# Substitutions in a minibinder against a microsporidian HIT domain protein

The target is a HIT domain-containing protein from Microsporidia, and the sequence used may represent one domain of it.

Target sequence: MSCIFCTIYESNKSNILYESENSFVIVDRYPMSKGHLLVIPKVHRSYLHEYKKEELSDVLDIYIKMVNKYNIKRYNLLQNNDNYQSVYHVHFHIIPCNSELERLKIDWTHIEMDDSEFKEYCKNNFE

Starting design, a 76-residue minibinder: AAAFRDRLLEQARRHPNNSSIIMELVRYFYYVGGEEILATPELKQAFISAFRHFLERNPDDRNAAPARDLLAKLEA

The site includes the target's N-terminal region (S2 to N15), a strand and adjoining loop (I26 to Y30), and a second loop (Y84 to Y88). The binder faces it mainly with helix 2, supported by helices 1 and 4. All structures and effects on binding are computed, not measured. Each mutant is built on, and compared with, the best design so far, called the template.

## 1. Y30→F

Binder Y30, in helix 2, lies against target R29 and Y30 and hydrogen-bonds to both. When Y30→F is introduced, predicted binding improves. The phenylalanine retains only the packing on R29, while binder D69 settles against target Y30 and binder K73 approaches the like-charged R29. The hydroxyl appears dispensable, and its removal may let helix 4 fit differently against this loop. This mutant becomes the template.

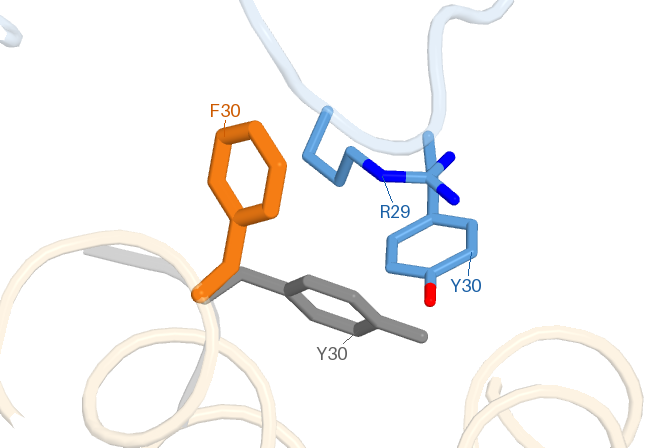
Y30→F beside target R29 and Y30, with the old side chain in gray, the new one in orange and target residues in blue. Only one of the repeated predictions is pictured each time, with dashes for its possible hydrogen bonds; some don't hold up in repeat predictions, and the text doesn't count them.

## 2. F4→Y

Binder F4, in helix 1, rests on target S2, C3, I4 and T7. The F4→Y mutant's predicted affinity is seemingly lower than the template's. Tyrosine keeps these contacts and adds a hydrogen bond to the I4 backbone, so the contacts do not explain the decline.

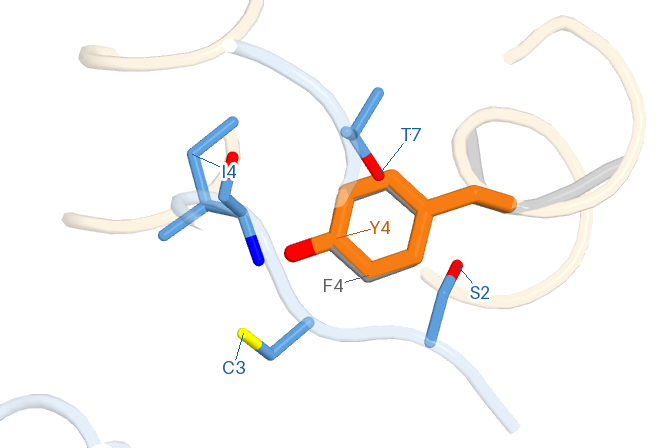
F4→Y with target S2, C3, I4 and T7.

## 3. V26→M

Binder V26, in helix 2, contacts target Y30. Should the binder carry V26→M, its affinity is expected to hold steady. Methionine still meets target Y30, but binder D69 loses its contacts with that residue and its salt bridge to target R29. Those interactions may contribute little, or methionine may compensate for them. The template keeps valine.

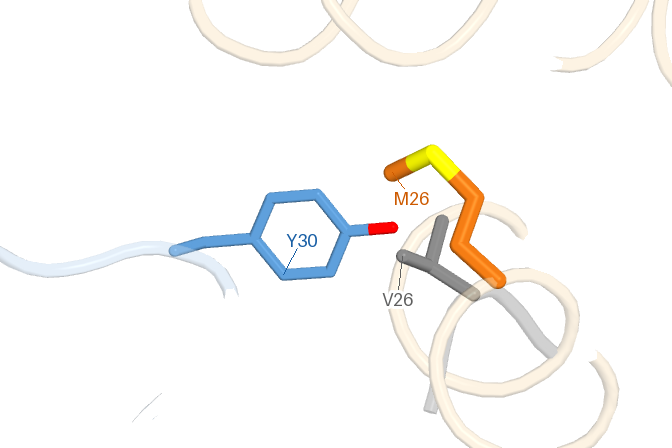
V26→M with target Y30.

## 4. Y31→F

Binder Y31, in helix 2, sits among target I8, N15, I26 and R29, and its hydroxyl hydrogen-bonds to the backbone of target V27 and R29. With Y31→F in the template, modelled binding weakens. The packing survives, as does a hydrogen bond from the binder backbone to N15. The loss therefore probably reflects the missing hydroxyl, which ties the ring to the target's main chain.

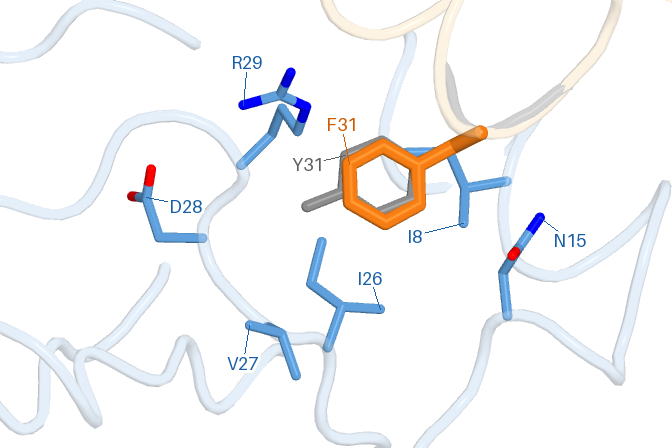
Y31→F with target I8, N15 and I26 to R29.

## 5. V26→L/Y28→E

In helix 2, binder V26 touches target Y30 and binder Y28 covers target I4. The double mutant's computed affinity appears far lower than the template's. Leucine maintains contact with target Y30, but glutamate only grazes I4 and T7, and binder D69 loses its hold on target R29 and Y30. Replacing a ring with a charge beside nonpolar I4 is a plausible cause, although neither substitution is tested alone.

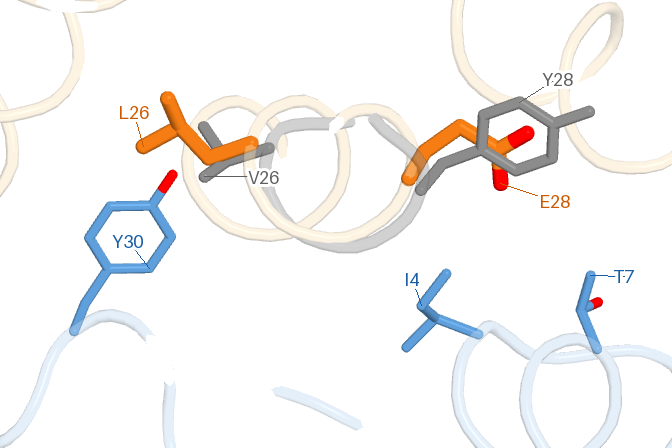
V26→L/Y28→E with target I4, T7 and Y30.

## 6. E24→D/Y28→K

Binder E24 and Y28, a turn apart in helix 2, both lie against target I4. If the binder carries E24→D/Y28→K, its affinity is predicted to fall sharply. The mutant cannot be placed reliably on the target, so its contacts are unknown. Poorer nonpolar cover for I4 may be responsible, but the two effects cannot be separated.

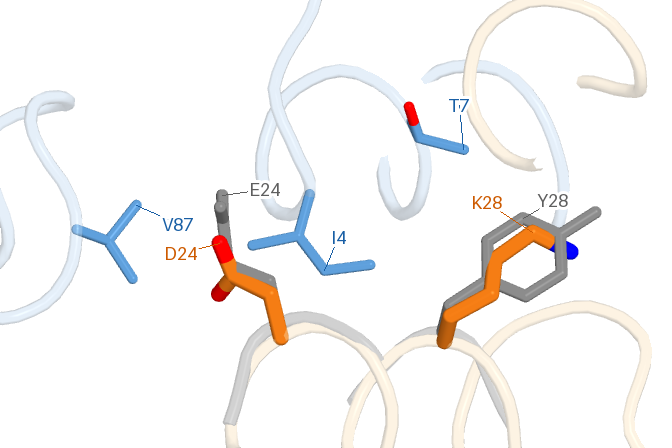
E24→D/Y28→K with target I4, T7 and V87.

## 7. F4→S/R62→M

Binder F4 spans target S2, C3, I4 and T7, whereas R62, in a binder loop, has no persistent target contact. Introducing F4→S/R62→M weakens predicted binding. Serine reaches only T7, to which it hydrogen-bonds, M62 makes no lasting contact, and binder M23 loses its packing against target Y30. Loss of the broad aromatic surface is the likelier explanation, though the pairing leaves this unproven.

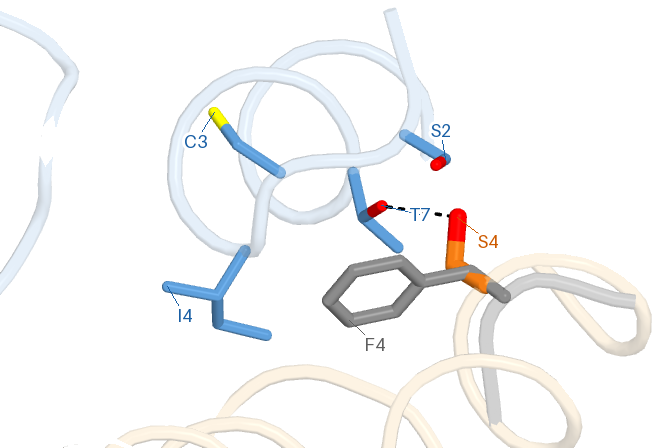
F4→S with target S2, C3, I4 and T7.

## 8. F4→Y/F30→H

Binder F4 lies on the target's N-terminal residues, and binder F30 on target R29. This mutant seems to have a lower modelled affinity than the template. Tyrosine again bonds to the target I4 backbone and histidine stays against R29, while binder E24 loses contact with I4. Because F4→Y alone is also unfavorable on this template, the effect of histidine is unclear.

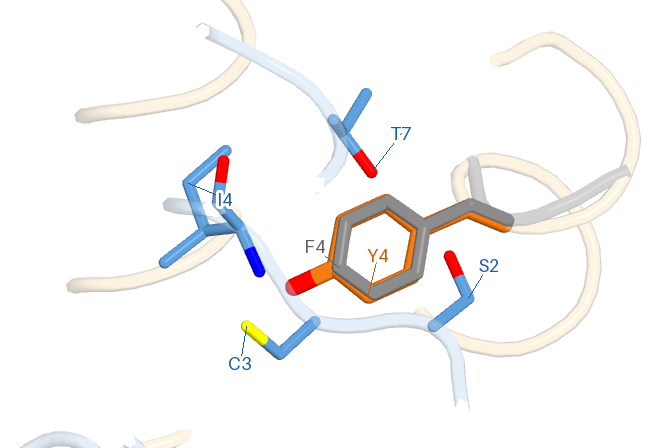
F4→Y with target S2, C3, I4 and T7.

## 9. E24→S

Binder E24 presses against target I4 from helix 2. Should the binder carry E24→S, its affinity is expected to rise. Serine also contacts I4, and no new interaction accounts for the gain. A small neutral group may be easier to accommodate beside isoleucine than a carboxylate, which is costly to shield from water. The template now carries Y30→F/E24→S.

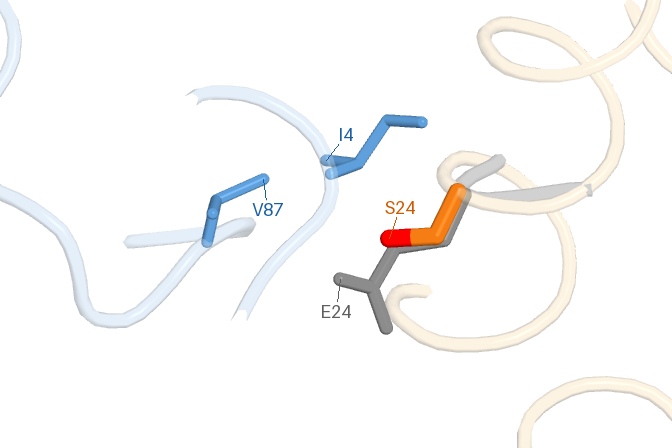
E24→S with target I4 and V87.

## 10. S20→H/S24→L

Binder S20, in helix 2, touches target S86 and hydrogen-bonds to its backbone, while binder S24 touches target I4. When S20→H/S24→L enters the template, computed binding is weakened. Both new residues preserve these contacts, but packing is lost between binder R27 and target F5, and between binder D69 and target Y30. Added bulk at either position may shift the binder's seating.

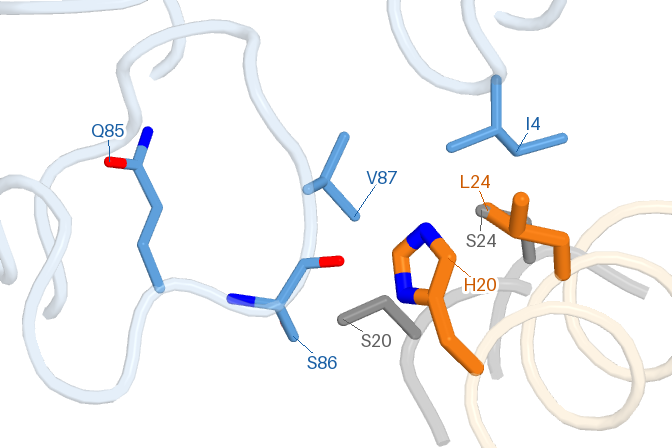
S20→H/S24→L with target I4, Q85, S86 and V87.

## 11. A1→V/Y31→Q

The binder's N-terminal A1 only brushes target M1, T7 and S11, while its Y31 contacts target I8, N15, I26, V27 and R29. Predicted affinity is seemingly much lower for this mutant. Valine gains packing on T7, and binder R27 forms a salt bridge with target D28, but glutamine keeps only the I8 contact and the backbone bond to N15. Losing both ring and hydroxyl probably outweighs the gains, consistent with Y31→F, although valine may also contribute.

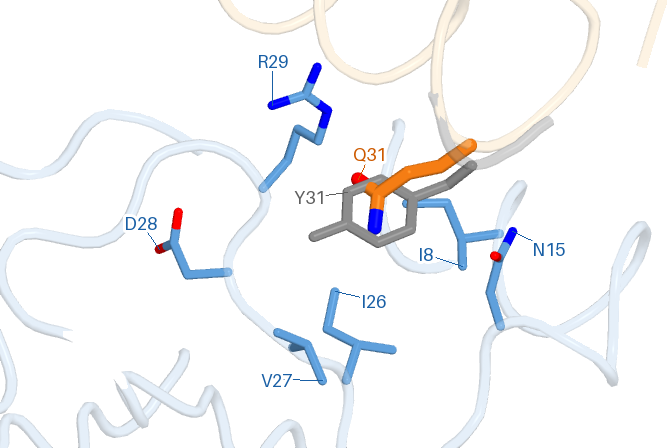
Y31→Q with target I8, N15 and I26 to R29.

## 12. S20→N/N63→H

Binder S20 bonds to the backbone of target S86, and binder N63, in helix 4, has no stable target contact. With S20→N/N63→H, affinity is predicted to rise. Asparagine still touches S86 but bonds to the target Q85 backbone instead, and histidine lightly contacts S86. The longer amide may suit this loop better, but neither substitution can be credited separately. Both join the template.

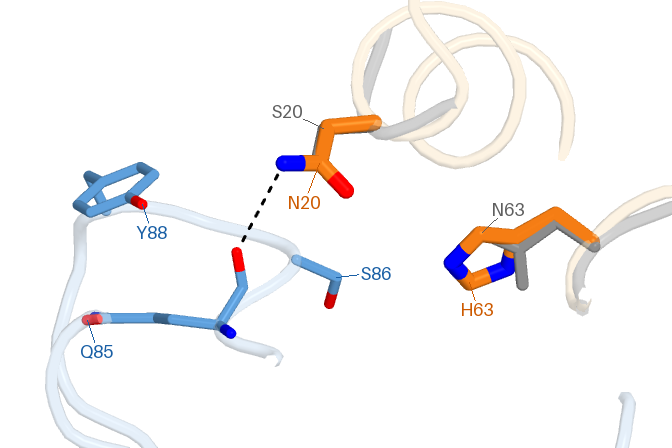
S20→N/N63→H with target Q85, S86 and Y88.

## 13. F4→Y

In the updated template, binder F4 still covers target S2, C3, I4 and T7. When F4→Y is introduced here, predicted binding is essentially unchanged. Tyrosine makes the same contacts as in mutant 2, including the bond to the I4 backbone, so they do not explain the different outcome. Its effect apparently depends on the rest of the binder. Phenylalanine is retained.

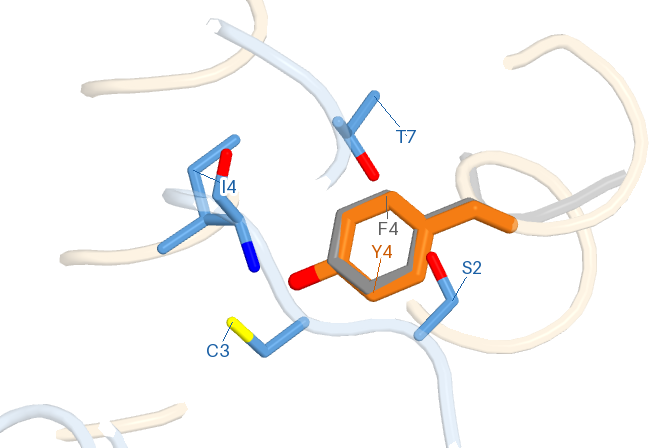
F4→Y with target S2, C3, I4 and T7.

## 14. V32→A

Binder V32, in helix 2, fits against target T7 and I8. The V32→A mutant's computed affinity appears lower than the template's. Alanine loses both contacts and only skims target S11, while binder Y28 picks up contact with T7. A single methyl group is probably too small to cover this face of the target helix.

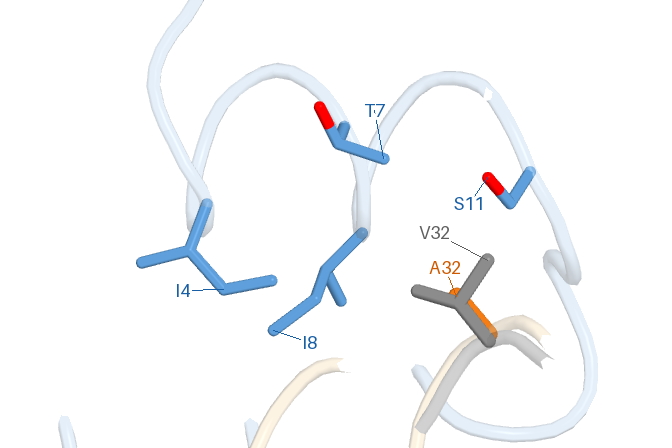
V32→A with target I4, T7, I8 and S11.

## 15. Q11→R

Binder Q11, in helix 1, makes no consistent contact with the target. Should the binder carry Q11→R, its modelled affinity will stay about level. Arginine finds no partner either, which probably explains the tolerance. The substitution is not carried forward.

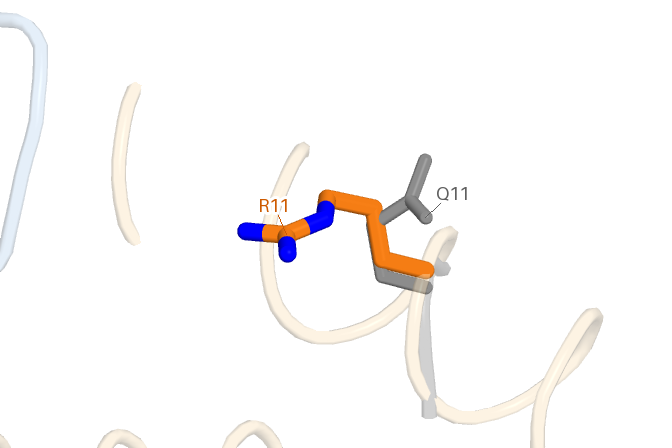
Q11→R, with no target residue near enough to be drawn.

## 16. Y28→F

Binder Y28 lies over target I4. Introducing Y28→F leaves predicted binding about the same. Phenylalanine preserves the contact, suggesting that the ring does the work here and the hydroxyl adds little, unlike at binder position 31. The template keeps tyrosine.

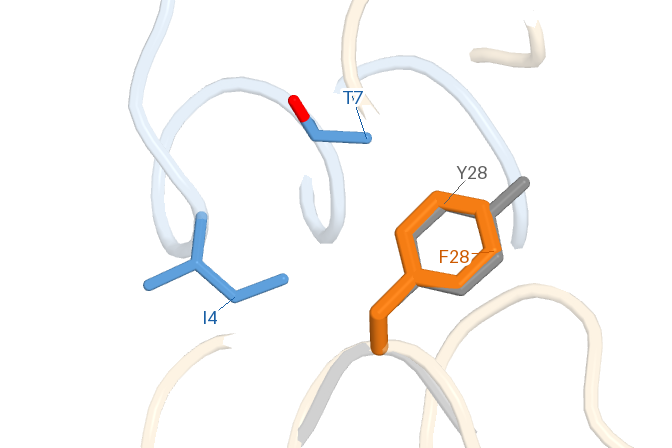
Y28→F with target I4 and T7.

## 17. F4→Y/D60→N

Binder F4 meets the target's N-terminal residues, while D60, in a binder loop, has no regular target contact. The mutant's predicted affinity seemingly matches the template's. Tyrosine again adds its bond to the target I4 backbone, and N60 remains unengaged. Comparison with mutant 13 suggests that removing this loop charge matters little. Neither substitution is kept.

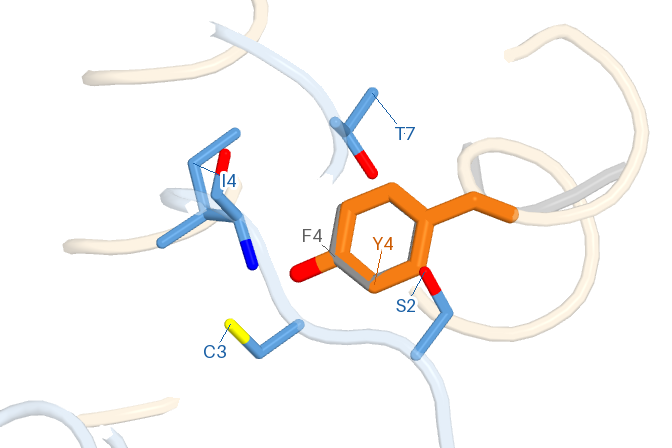
F4→Y with target S2, C3, I4 and T7.

## 18. R27→I/Y31→L

In helix 2, binder R27 lies along target I4 and F5, and binder Y31 bridges target I8, N15 and the stretch from I26 to R29. If the binder carries both substitutions, its affinity is expected to fall steeply. Isoleucine keeps only I4. Leucine packs against I8 alone, with backbone bonds to target N12 and N15, while binder R62 and H63 gain hydrogen bonds to target S86. Loss of the tyrosine likely contributes, as in the other position 31 mutants, but the share due to R27→I is unresolved.

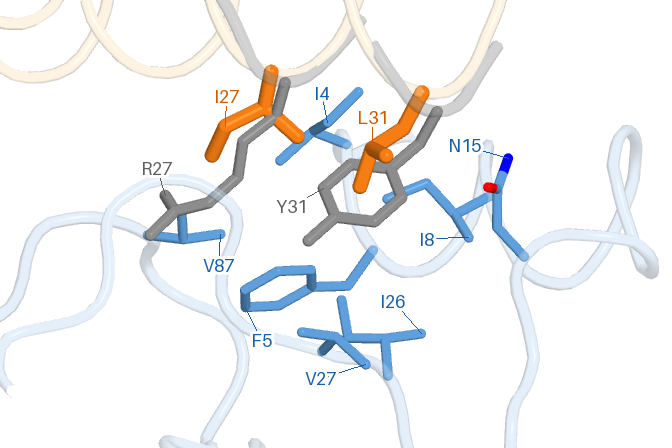
R27→I/Y31→L with target I4, F5, I8, N15, I26, V27 and V87.

## Final design and target preferences

The best design is mutant 12, which carries S20→N/E24→S/Y30→F/N63→H relative to the start. Its predicted binding is far better than that of the starting design, and its interface is modelled with confidence.

Final sequence: AAAFRDRLLEQARRHPNNSNIIMSLVRYFFYVGGEEILATPELKQAFISAFRHFLERNPDDRHAAPARDLLAKLEA

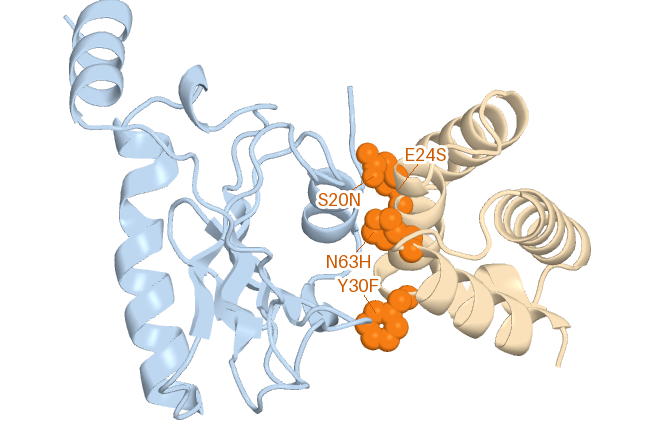
The final complex, with the target in pale blue, the binder in pale orange and side chains that differ from the start as orange spheres.

The predictions favor tyrosine at binder position 31, where the ring packs among target I8, N15, I26 and R29 and the hydroxyl bonds to the target backbone. They also favor nonpolar cover for the target's N-terminal region, supplied by binder F4, V32 and an aromatic ring at position 28, with R27 lying along target I4 and F5. At binder position 24, small neutral serine is preferred to glutamate.

Against target R29, phenylalanine is favored over tyrosine at binder position 30, while binder M23, V26, P66 and D69 surround target Y30. The loop holding target Q85 and S86 offers backbone hydrogen bonds, and binder N20 and H63 are favored there as a pair.

The predictions argue against replacing binder Y31 or shrinking V32, and show no benefit from tyrosine at position 4. Less certainly, because the evidence comes from double mutants, they disfavor a small residue at position 4, a charge at 28, and added bulk at 20 and 24 together.